# Edits to a nanobody against a DUF1653 protein

The surface covered by the nanobody (VHH) consisted mostly of β-strands and an adjoining loop, mixing hydrophobic side chains with exposed backbone and charged groups. It belonged to a DUF1653 domain-containing protein from Betaproteobacteria, and the sequence used may represent one domain of that protein. All structures were predicted, and every statement about binding was derived from those models rather than measured.

Target sequence: MNTTAKFQAGDQLIHLKSGGLYRVIGLGKIEANLEDVYVYEAMRNQTLWVRPKAEMEDGRFVRQIG

Starting binder sequence: QVQLQESGGGLVQAGGSLRLSCAASGSSFSIYTFGWYRQAPGKEREFVAGISRRSRTNYADSVKGRFTISRDNAKNTVYLQMNSLKPEDTAVYYCAVFNLAGLGVFVDTPNLYAYWGQGTQVTVSS

Here is the predicted structure of the unmutated complex.
């Protein structure tokens, strides 16, 4: 399922436009239409977010290195 | 708080069938999305099937056409009907509910936001 995913569960990401920090919870599918999504959380307040896979991987997020 | 208990596992010949049950205790059964997962020895837990509060379903490709997930809100129970079983279906099967604040998502990977049952062994002999 996730062998082609740009990000994996546990990855810490920076949202470039806002500077916000997020952690990937995992991949999944929207119940209504089975669209591929990421589930992720804001590290500041643990708010959960859902975003289409293609949007998540379009360059707006970068993995935090080292 | 949700407690989950799986049952219905056992030993079955290839080509056979089993029906697993997942009894949930606690309030709010009808608002949860449930999943069945399985873990073979030495492997990571993997998604098998999910069912939303509105009974929409999702299946792993490896089980489509052979397994059916269903739910009975009156009995607070989720079921997995497993037909045409193969030796590669041998695993411990877990029922899970995810504390994802009603996001409307089937989750492919296990995570810390899930409540899990203790599992039931399914063994399929050739």
């Amino acid at each position: 399922m996730n062998t082609t995913a740009k990000f994996q569960a546990g990855d810490q990401l920076i949202h470039l436009k806002s500077g916000g920090l997020y952690r990937v919870i995992g991949l999944g599918k929207i119940e209504a239409n089975l669209e591929d999504v990421y589930v992720y959380e804001a590290m500041r307040n643990q708010t959960l977010w859902v975003r289409p896979k293609a949007e998540m991987e379009d360059g707006r997020f970068v993995r935090q290195i080292g | 708080q949700v407690q989950l208990q799986e049952s219905g596992g056992g030993l079955v010949q290839a080509g056979g069938s089993l029906r697993l049950s997942c009894a949930a205790s606690g309030s709010s059964f009808s608002i949860y999305t449930f999943g069945w997962y399985r873990q073979a020895p030495g492997k990571e837990r993997e998604f098998v099937a999910g069912i939303s509060r509105r009974s929409r379903t999702n299946y792993a490709d490896s089980v489509k056409g052979r397994f059916t997930i269903s739910r009975d809100n009156a009995k607070n129970t989720v079921y997995l009907q497993m037909n045409s079983l193969k030796p590669e279906d041998t695993a411990v099967y877990y029922c899970a509910v995810f504390n994802l604040a009603g996001l409307g998502v089937f989750v492919d990977t296990p995570n810390l936001y899930a409540y899990w049952g203790q599992g039931t062994q399914v063994t399929v002999s050739s």

Residues are numbered sequentially along each chain, without an antibody numbering scheme. In the starting model, the binder's CDR3 ran along target residues Leu27 to Glu31 and reached a hydrophobic patch that included Ile25, Leu48 and Val50. CDR1 and CDR2 met the target around Glu31, Ala32 and Leu34. Each mutant was made from the running best, initially the starting design, and compared with it.

## 1. S52K

The CDR2 edit S52K had a strongly negative predicted effect. Binder Ser52 had rested against target Glu31, whereas the lysine mutant could not be placed reliably on the target. A positive charge might seem a good partner for glutamate, but the long side chain probably needed more room than this position offered. The edit was discarded.

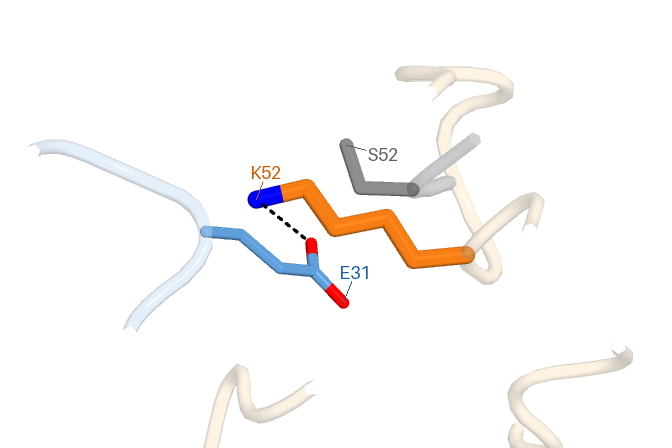
S52K beside target Glu31, with the old side chain in gray, the new one in orange and target residues in blue. Dashes in these pictures mark polar contacts in a single prediction; only those that persist from model to model count as bonds in the text.

## 2. F106Y

With F106Y in CDR3, the binder was much less likely to bind, by the model. Binder Phe106 had formed a backbone hydrogen bond with target Lys29 and laid its ring against Glu31 and Leu34. The mutant had no dependable bound arrangement. Tyrosine adds only a hydroxyl group, which suggested that the site had little room for it or no partner to satisfy it. Phe106 stayed.

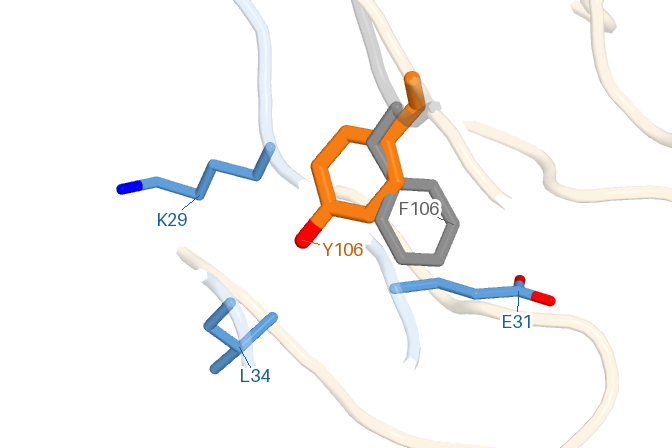
F106Y with target Lys29, Glu31 and Leu34.

## 3. F106Q

The predicted effect of F106Q was strongly negative. Here too the model failed to settle on a complex. Glutamine could in principle keep the backbone bond to target Lys29, but its flexible, polar side chain was presumably a poor substitute for a flat, nonpolar ring against Glu31 and Leu34. The starting design remained the running best.

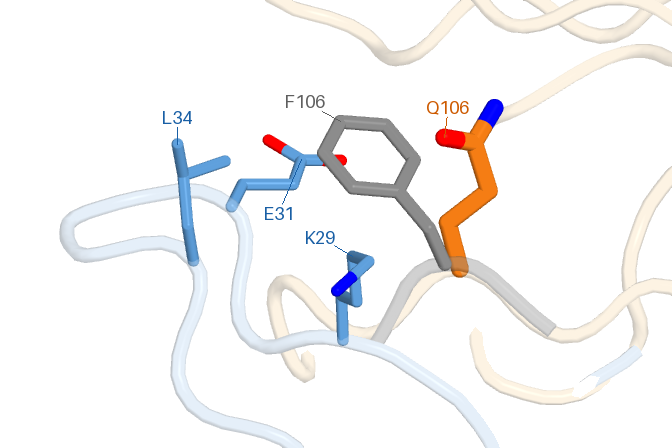
F106Q with target Lys29, Glu31 and Leu34.

## 4. N99D/D108E

The paired CDR3 edits N99D/D108E made the design more likely to bind, by the model. Binder Asn99 had only grazed target Leu48, and Asp99 made no consistent contact. Binder Asp108 had lain against target Met1 and Leu27. Glu108 kept the backbone hydrogen bond with Leu27 but lay against Gly28 and Lys29 instead.

Nearby, binder Thr109 gained contact with target Gly26 and a backbone hydrogen bond with Leu27, while binder Asn58 reached Lys29. The longer acidic side chain may have suited the lysine's surroundings and helped CDR3 align with the strand, although neither edit was tested alone. Both were carried forward in the new running best.

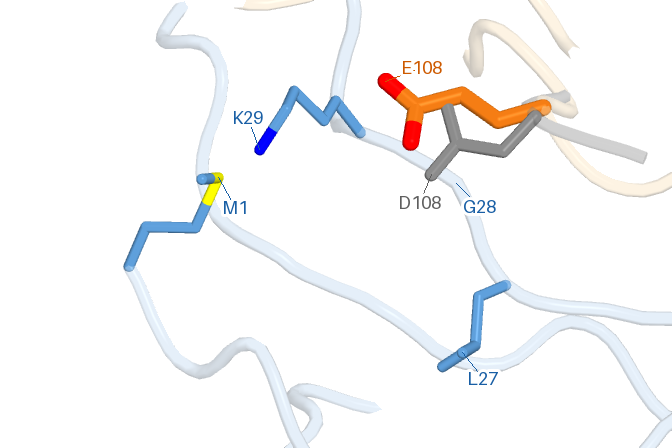
D108E with target Met1, Leu27, Gly28 and Lys29.

## 5. F106Q

Repeated on the new running best, F106Q again had a large negative predicted effect. The contacts of binder Phe106 with target Lys29, Glu31 and Leu34 gave way to an uncertain placement of the whole binder. The closer fit around positions 108 and 109 apparently could not make up for the missing ring, and the edit was dropped.

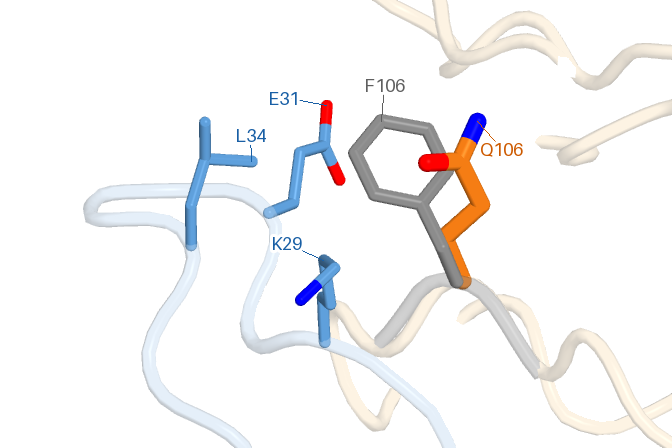
F106Q with target Lys29, Glu31 and Leu34.

## 6. T109S

T109S, in CDR3, left the design less likely to bind, by the model. Binder Thr109 had touched target Gly26 and hydrogen-bonded to the Leu27 backbone through both its own backbone and its hydroxyl. Ser109 kept only the hydroxyl bond. Elsewhere, binder Val105 gained contact with target Val39, but binder Arg56 lost its bond to the Ala32 backbone. Threonine's methyl group probably supplied the Gly26 contact and helped to steady the strand pairing, so Thr109 was retained.

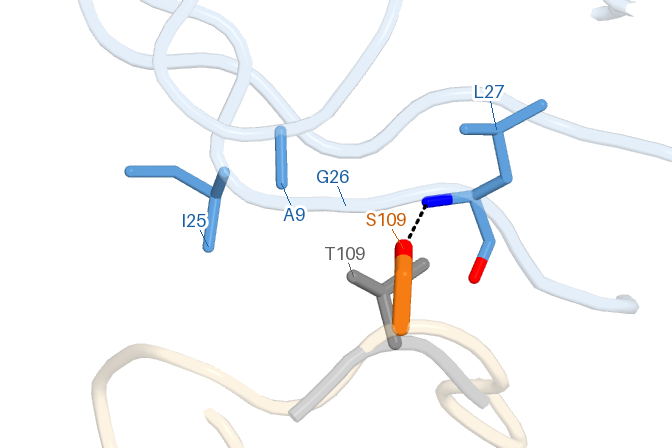
T109S with target Ala9, Ile25, Gly26 and Leu27.

## 7. S52G

For S52G, the predicted effect was strongly negative. Binder Gly52 scarcely reached target Glu31, where serine had sat closely, and a new hydrogen bond from binder Arg56 to the Glu31 backbone did not compensate. Together with the lysine result, this suggested a tight space that a small side chain filled well. The running best was unchanged.

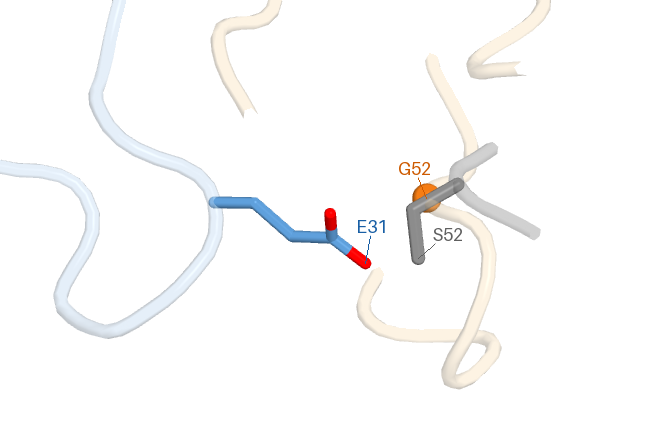
S52G beside target Glu31.

## 8. G104S/T109S

The CDR3 mutant G104S/T109S was far less likely to bind, by the model. Binder Ser104 kept glycine's backbone hydrogen bond with target Glu31 and added side-chain contact. Ser109 kept its hydrogen bonds to Leu27 but lost Gly26.

The contacts around target Glu31 were rearranged: it gained a hydrogen bond from binder Ser52 and a salt bridge with Arg56, but lost its bond to Thr33 in CDR1. Binder Arg56 also left target Ala32, and Asn58 left Lys29. The drop exceeded that of T109S alone, suggesting that Ser104 added a cost in this combination despite the new polar contacts. Neither edit was kept.

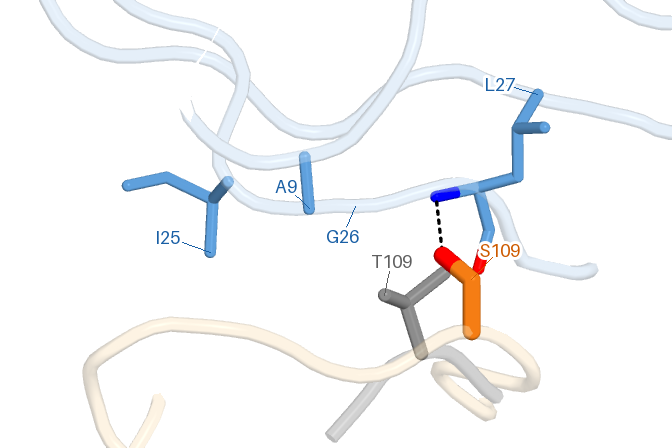
T109S with target Ala9, Ile25, Gly26 and Leu27.

## 9. T109W

A large negative effect was predicted for T109W. Binder Trp109 lay against target Gln8, Ala9 and Leu27, but threonine's hydrogen bonds to Leu27 and its contact with Gly26 were gone. Binder Glu108 also lost contact with target Lys29. The bulky indole seemed to have traded close strand pairing for less useful contact at the edge of the site, and it was rejected.

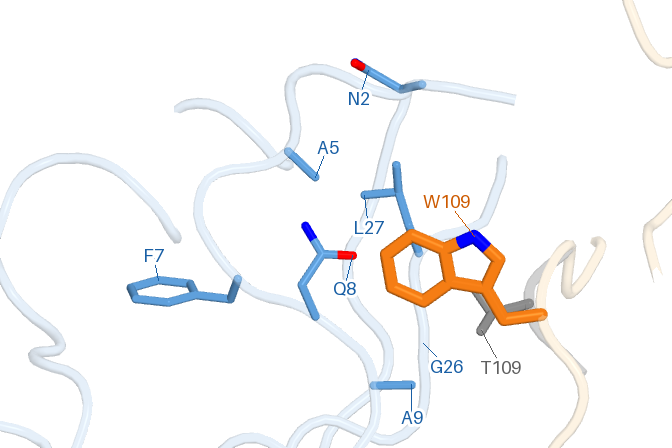
T109W with target Asn2, Ala5, Phe7, Gln8, Ala9, Gly26 and Leu27.

## 10. F106L

F106L made binding much less likely, by the model. No trustworthy complex emerged once leucine replaced the binder ring that had lain against target Glu31 and Leu34. Because leucine is also nonpolar, hydrophobicity alone appeared insufficient. The tyrosine, glutamine and leucine results together pointed to a need for phenylalanine's particular size and flat shape, and Phe106 remained.

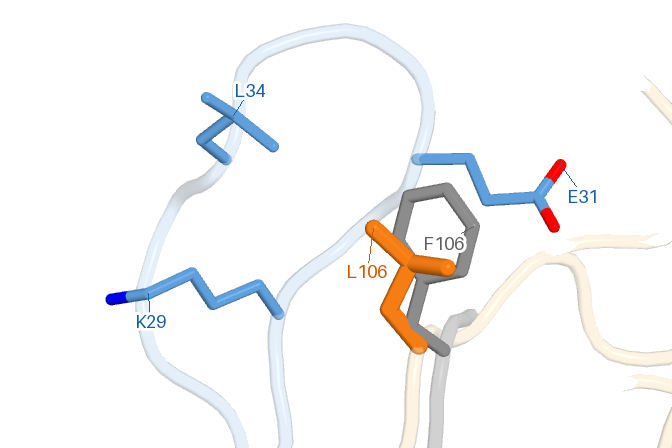
F106L with target Lys29, Glu31 and Leu34.

## 11. G104R

The predicted effect of G104R was positive. Binder Arg104 preserved the backbone hydrogen bond with target Glu31 and also lay against that residue, while binder Leu100 gained contact with target Leu48. A long, positively charged side chain may have suited the acidic neighborhood, although no salt bridge was seen. Ser104 had also touched Glu31, so that contact alone did not explain the gain. This mutant became the running best.

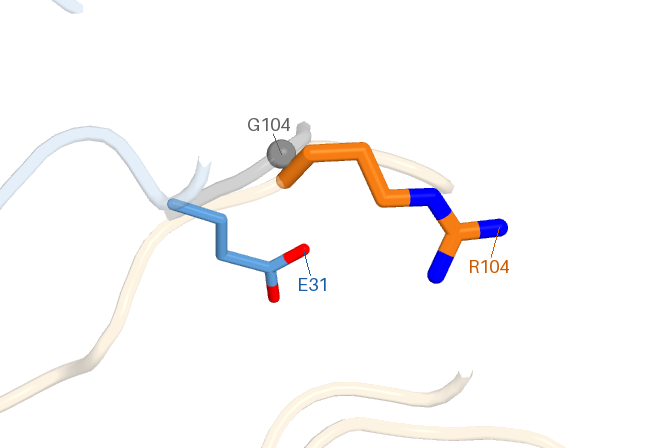
G104R beside target Glu31.

## 12. V105Y/T109V

Combining the CDR3 edits V105Y/T109V gave a strongly negative predicted effect. Binder Val105 had sat against target Val50, and Thr109 against Gly26 and Leu27, but the mutant's position on the target was unresolved. Tyrosine may have crowded the hydrophobic patch, and valine, though shaped like threonine, lacked the hydroxyl that bonded to the Leu27 backbone. The loss could not be assigned to either edit, and both were discarded.

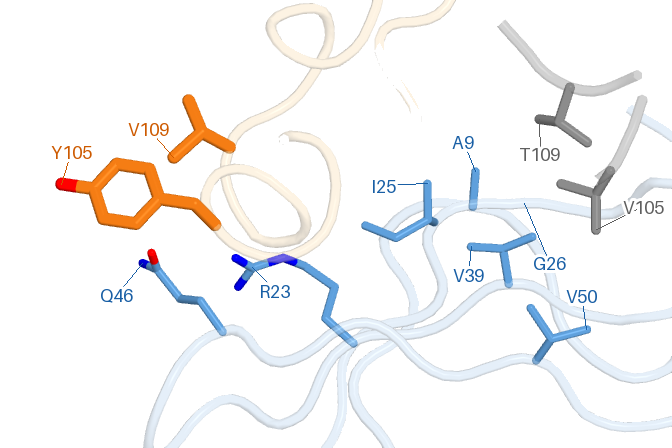
V105Y/T109V laid onto the earlier design's pose, with target Ala9, Arg23, Ile25, Gly26, Val39, Gln46 and Val50.

## 13. R56K/Y113L

R56K/Y113L, spanning CDR2 and CDR3, had an essentially neutral predicted effect. Binder Lys56 touched target Glu31 where arginine had touched Ala32. Binder Leu113 kept tyrosine's contacts with target Ile25 and Leu48 but could not form its hydrogen bond to Glu41.

Binder Leu112 gained contacts with target Gly10 and Arg23, and Thr109 with Leu27. Meanwhile, binder Thr33 lost its bond to target Glu31, Ser52 lost contact with the same residue, and Asn58 left Lys29. These gains and losses may have balanced, and the running best kept Arg56 and Tyr113.

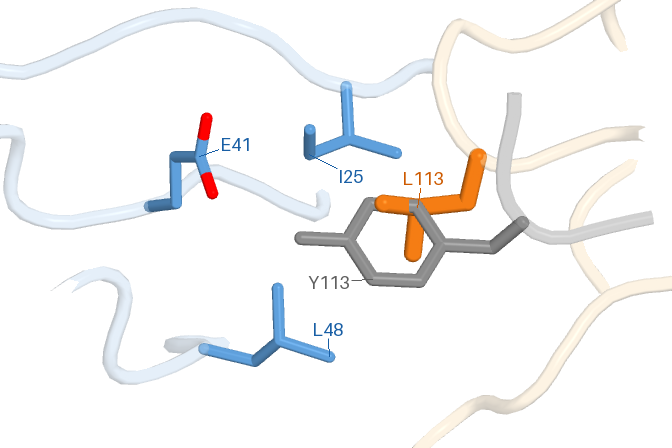
Y113L with target Ile25, Glu41 and Leu48.

## 14. L112F

With L112F in CDR3, the design was more likely to bind, by the model. Binder Leu112 had made no persistent target contact in the running best, and Phe112 only brushed target Arg23. An aromatic ring can interact favorably with arginine or support a loop's shape, but so light a contact did not explain the improvement. The edit was carried forward.

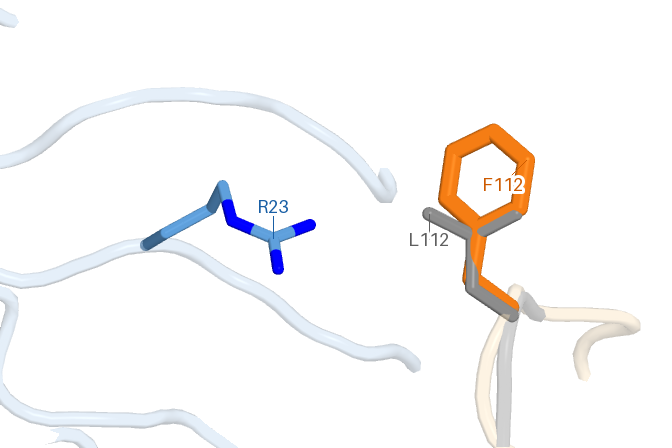
L112F beside target Arg23.

## 15. R56W

R56W produced a large negative predicted effect. Binder Arg56 had lain against target Ala32 and hydrogen-bonded to its backbone, whereas Trp56 rested against Glu31. Binder Thr109 also lost contact with target Gly26. Since lysine had been tolerated alongside Y113L, this position probably suited a flexible, positive side chain near the acidic loop better than a rigid aromatic one. Arg56 was kept.

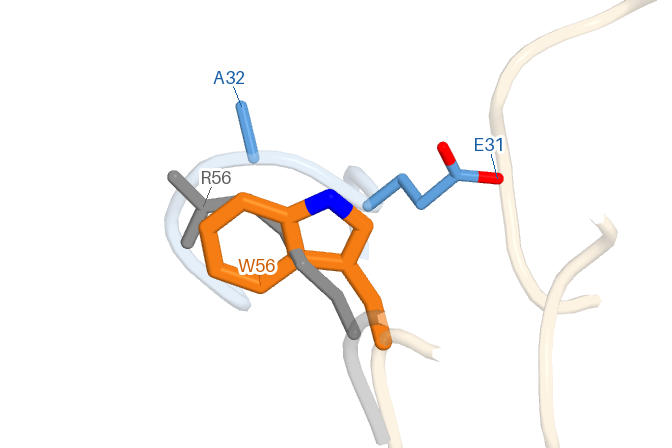
R56W with target Glu31 and Ala32.

## 16. R104V

The R104V mutant was far less likely to bind, by the model. Binder Arg104 had formed a backbone hydrogen bond with target Glu31, but with valine no convincing complex was obtained. Loss of charge was unlikely to be the whole reason, because glycine had supported the same bond. Valine's branching close to the backbone may have hindered a loop shape that glycine and arginine both allowed. The edit was not adopted.

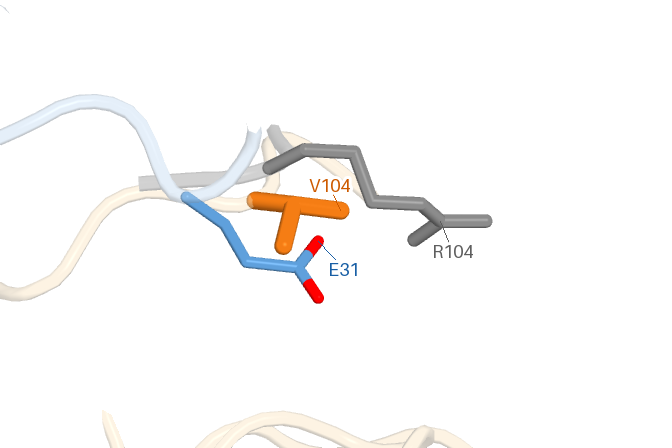
R104V beside target Glu31.

## The overall best design

The best design was mutant 14, which carried N99D/G104R/D108E/L112F, all in CDR3. By the model, it was far more likely to bind than the starting design, and its interface was predicted with confidence.

Final binder sequence: QVQLQESGGGLVQAGGSLRLSCAASGSSFSIYTFGWYRQAPGKEREFVAGISRRSRTNYADSVKGRFTISRDNAKNTVYLQMNSLKPEDTAVYYCAVFDLAGLRVFVETPNFYAYWGQGTQVTVSS

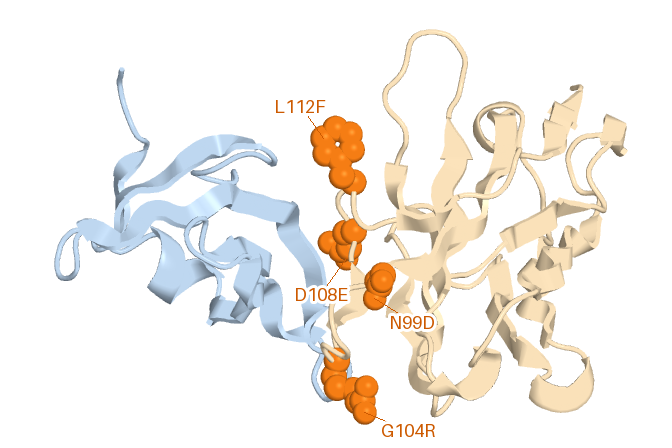
The final complex, with the target in pale blue, the binder in pale orange and side chains that differ from the start as orange spheres.

## What the predictions favored

The predictions favored a CDR3 paired with the target backbone, with binder positions 104, 106, 108 and 109 bonding to target Glu31, Lys29 and Leu27. Position 106 needed phenylalanine against target Glu31 and Leu34, and position 109 did best with threonine, which offered both a hydroxyl and a methyl group. Arginine was preferred at 104 and phenylalanine at 112, while Glu108 was favored in combination with Asp99.

Binder Leu100, Leu103, Val105, Asn111 and Tyr113 covered the hydrophobic patch of target Ile25, Ile30, Leu48 and Val50, though none was edited alone. At the target's Glu31–Ala32 loop, the models retained the hydrogen bond from binder Thr33 and favored a small serine at 52 and a flexible, positive residue at 56.

The predictions argued against tyrosine, glutamine or leucine at 106, lysine or glycine at 52, tryptophan at 56 or 109, serine at 109 and valine at 104, as well as the pairs G104S/T109S and V105Y/T109V. Added contacts generally did not help when they came at the expense of backbone pairing or the existing fit around target Glu31.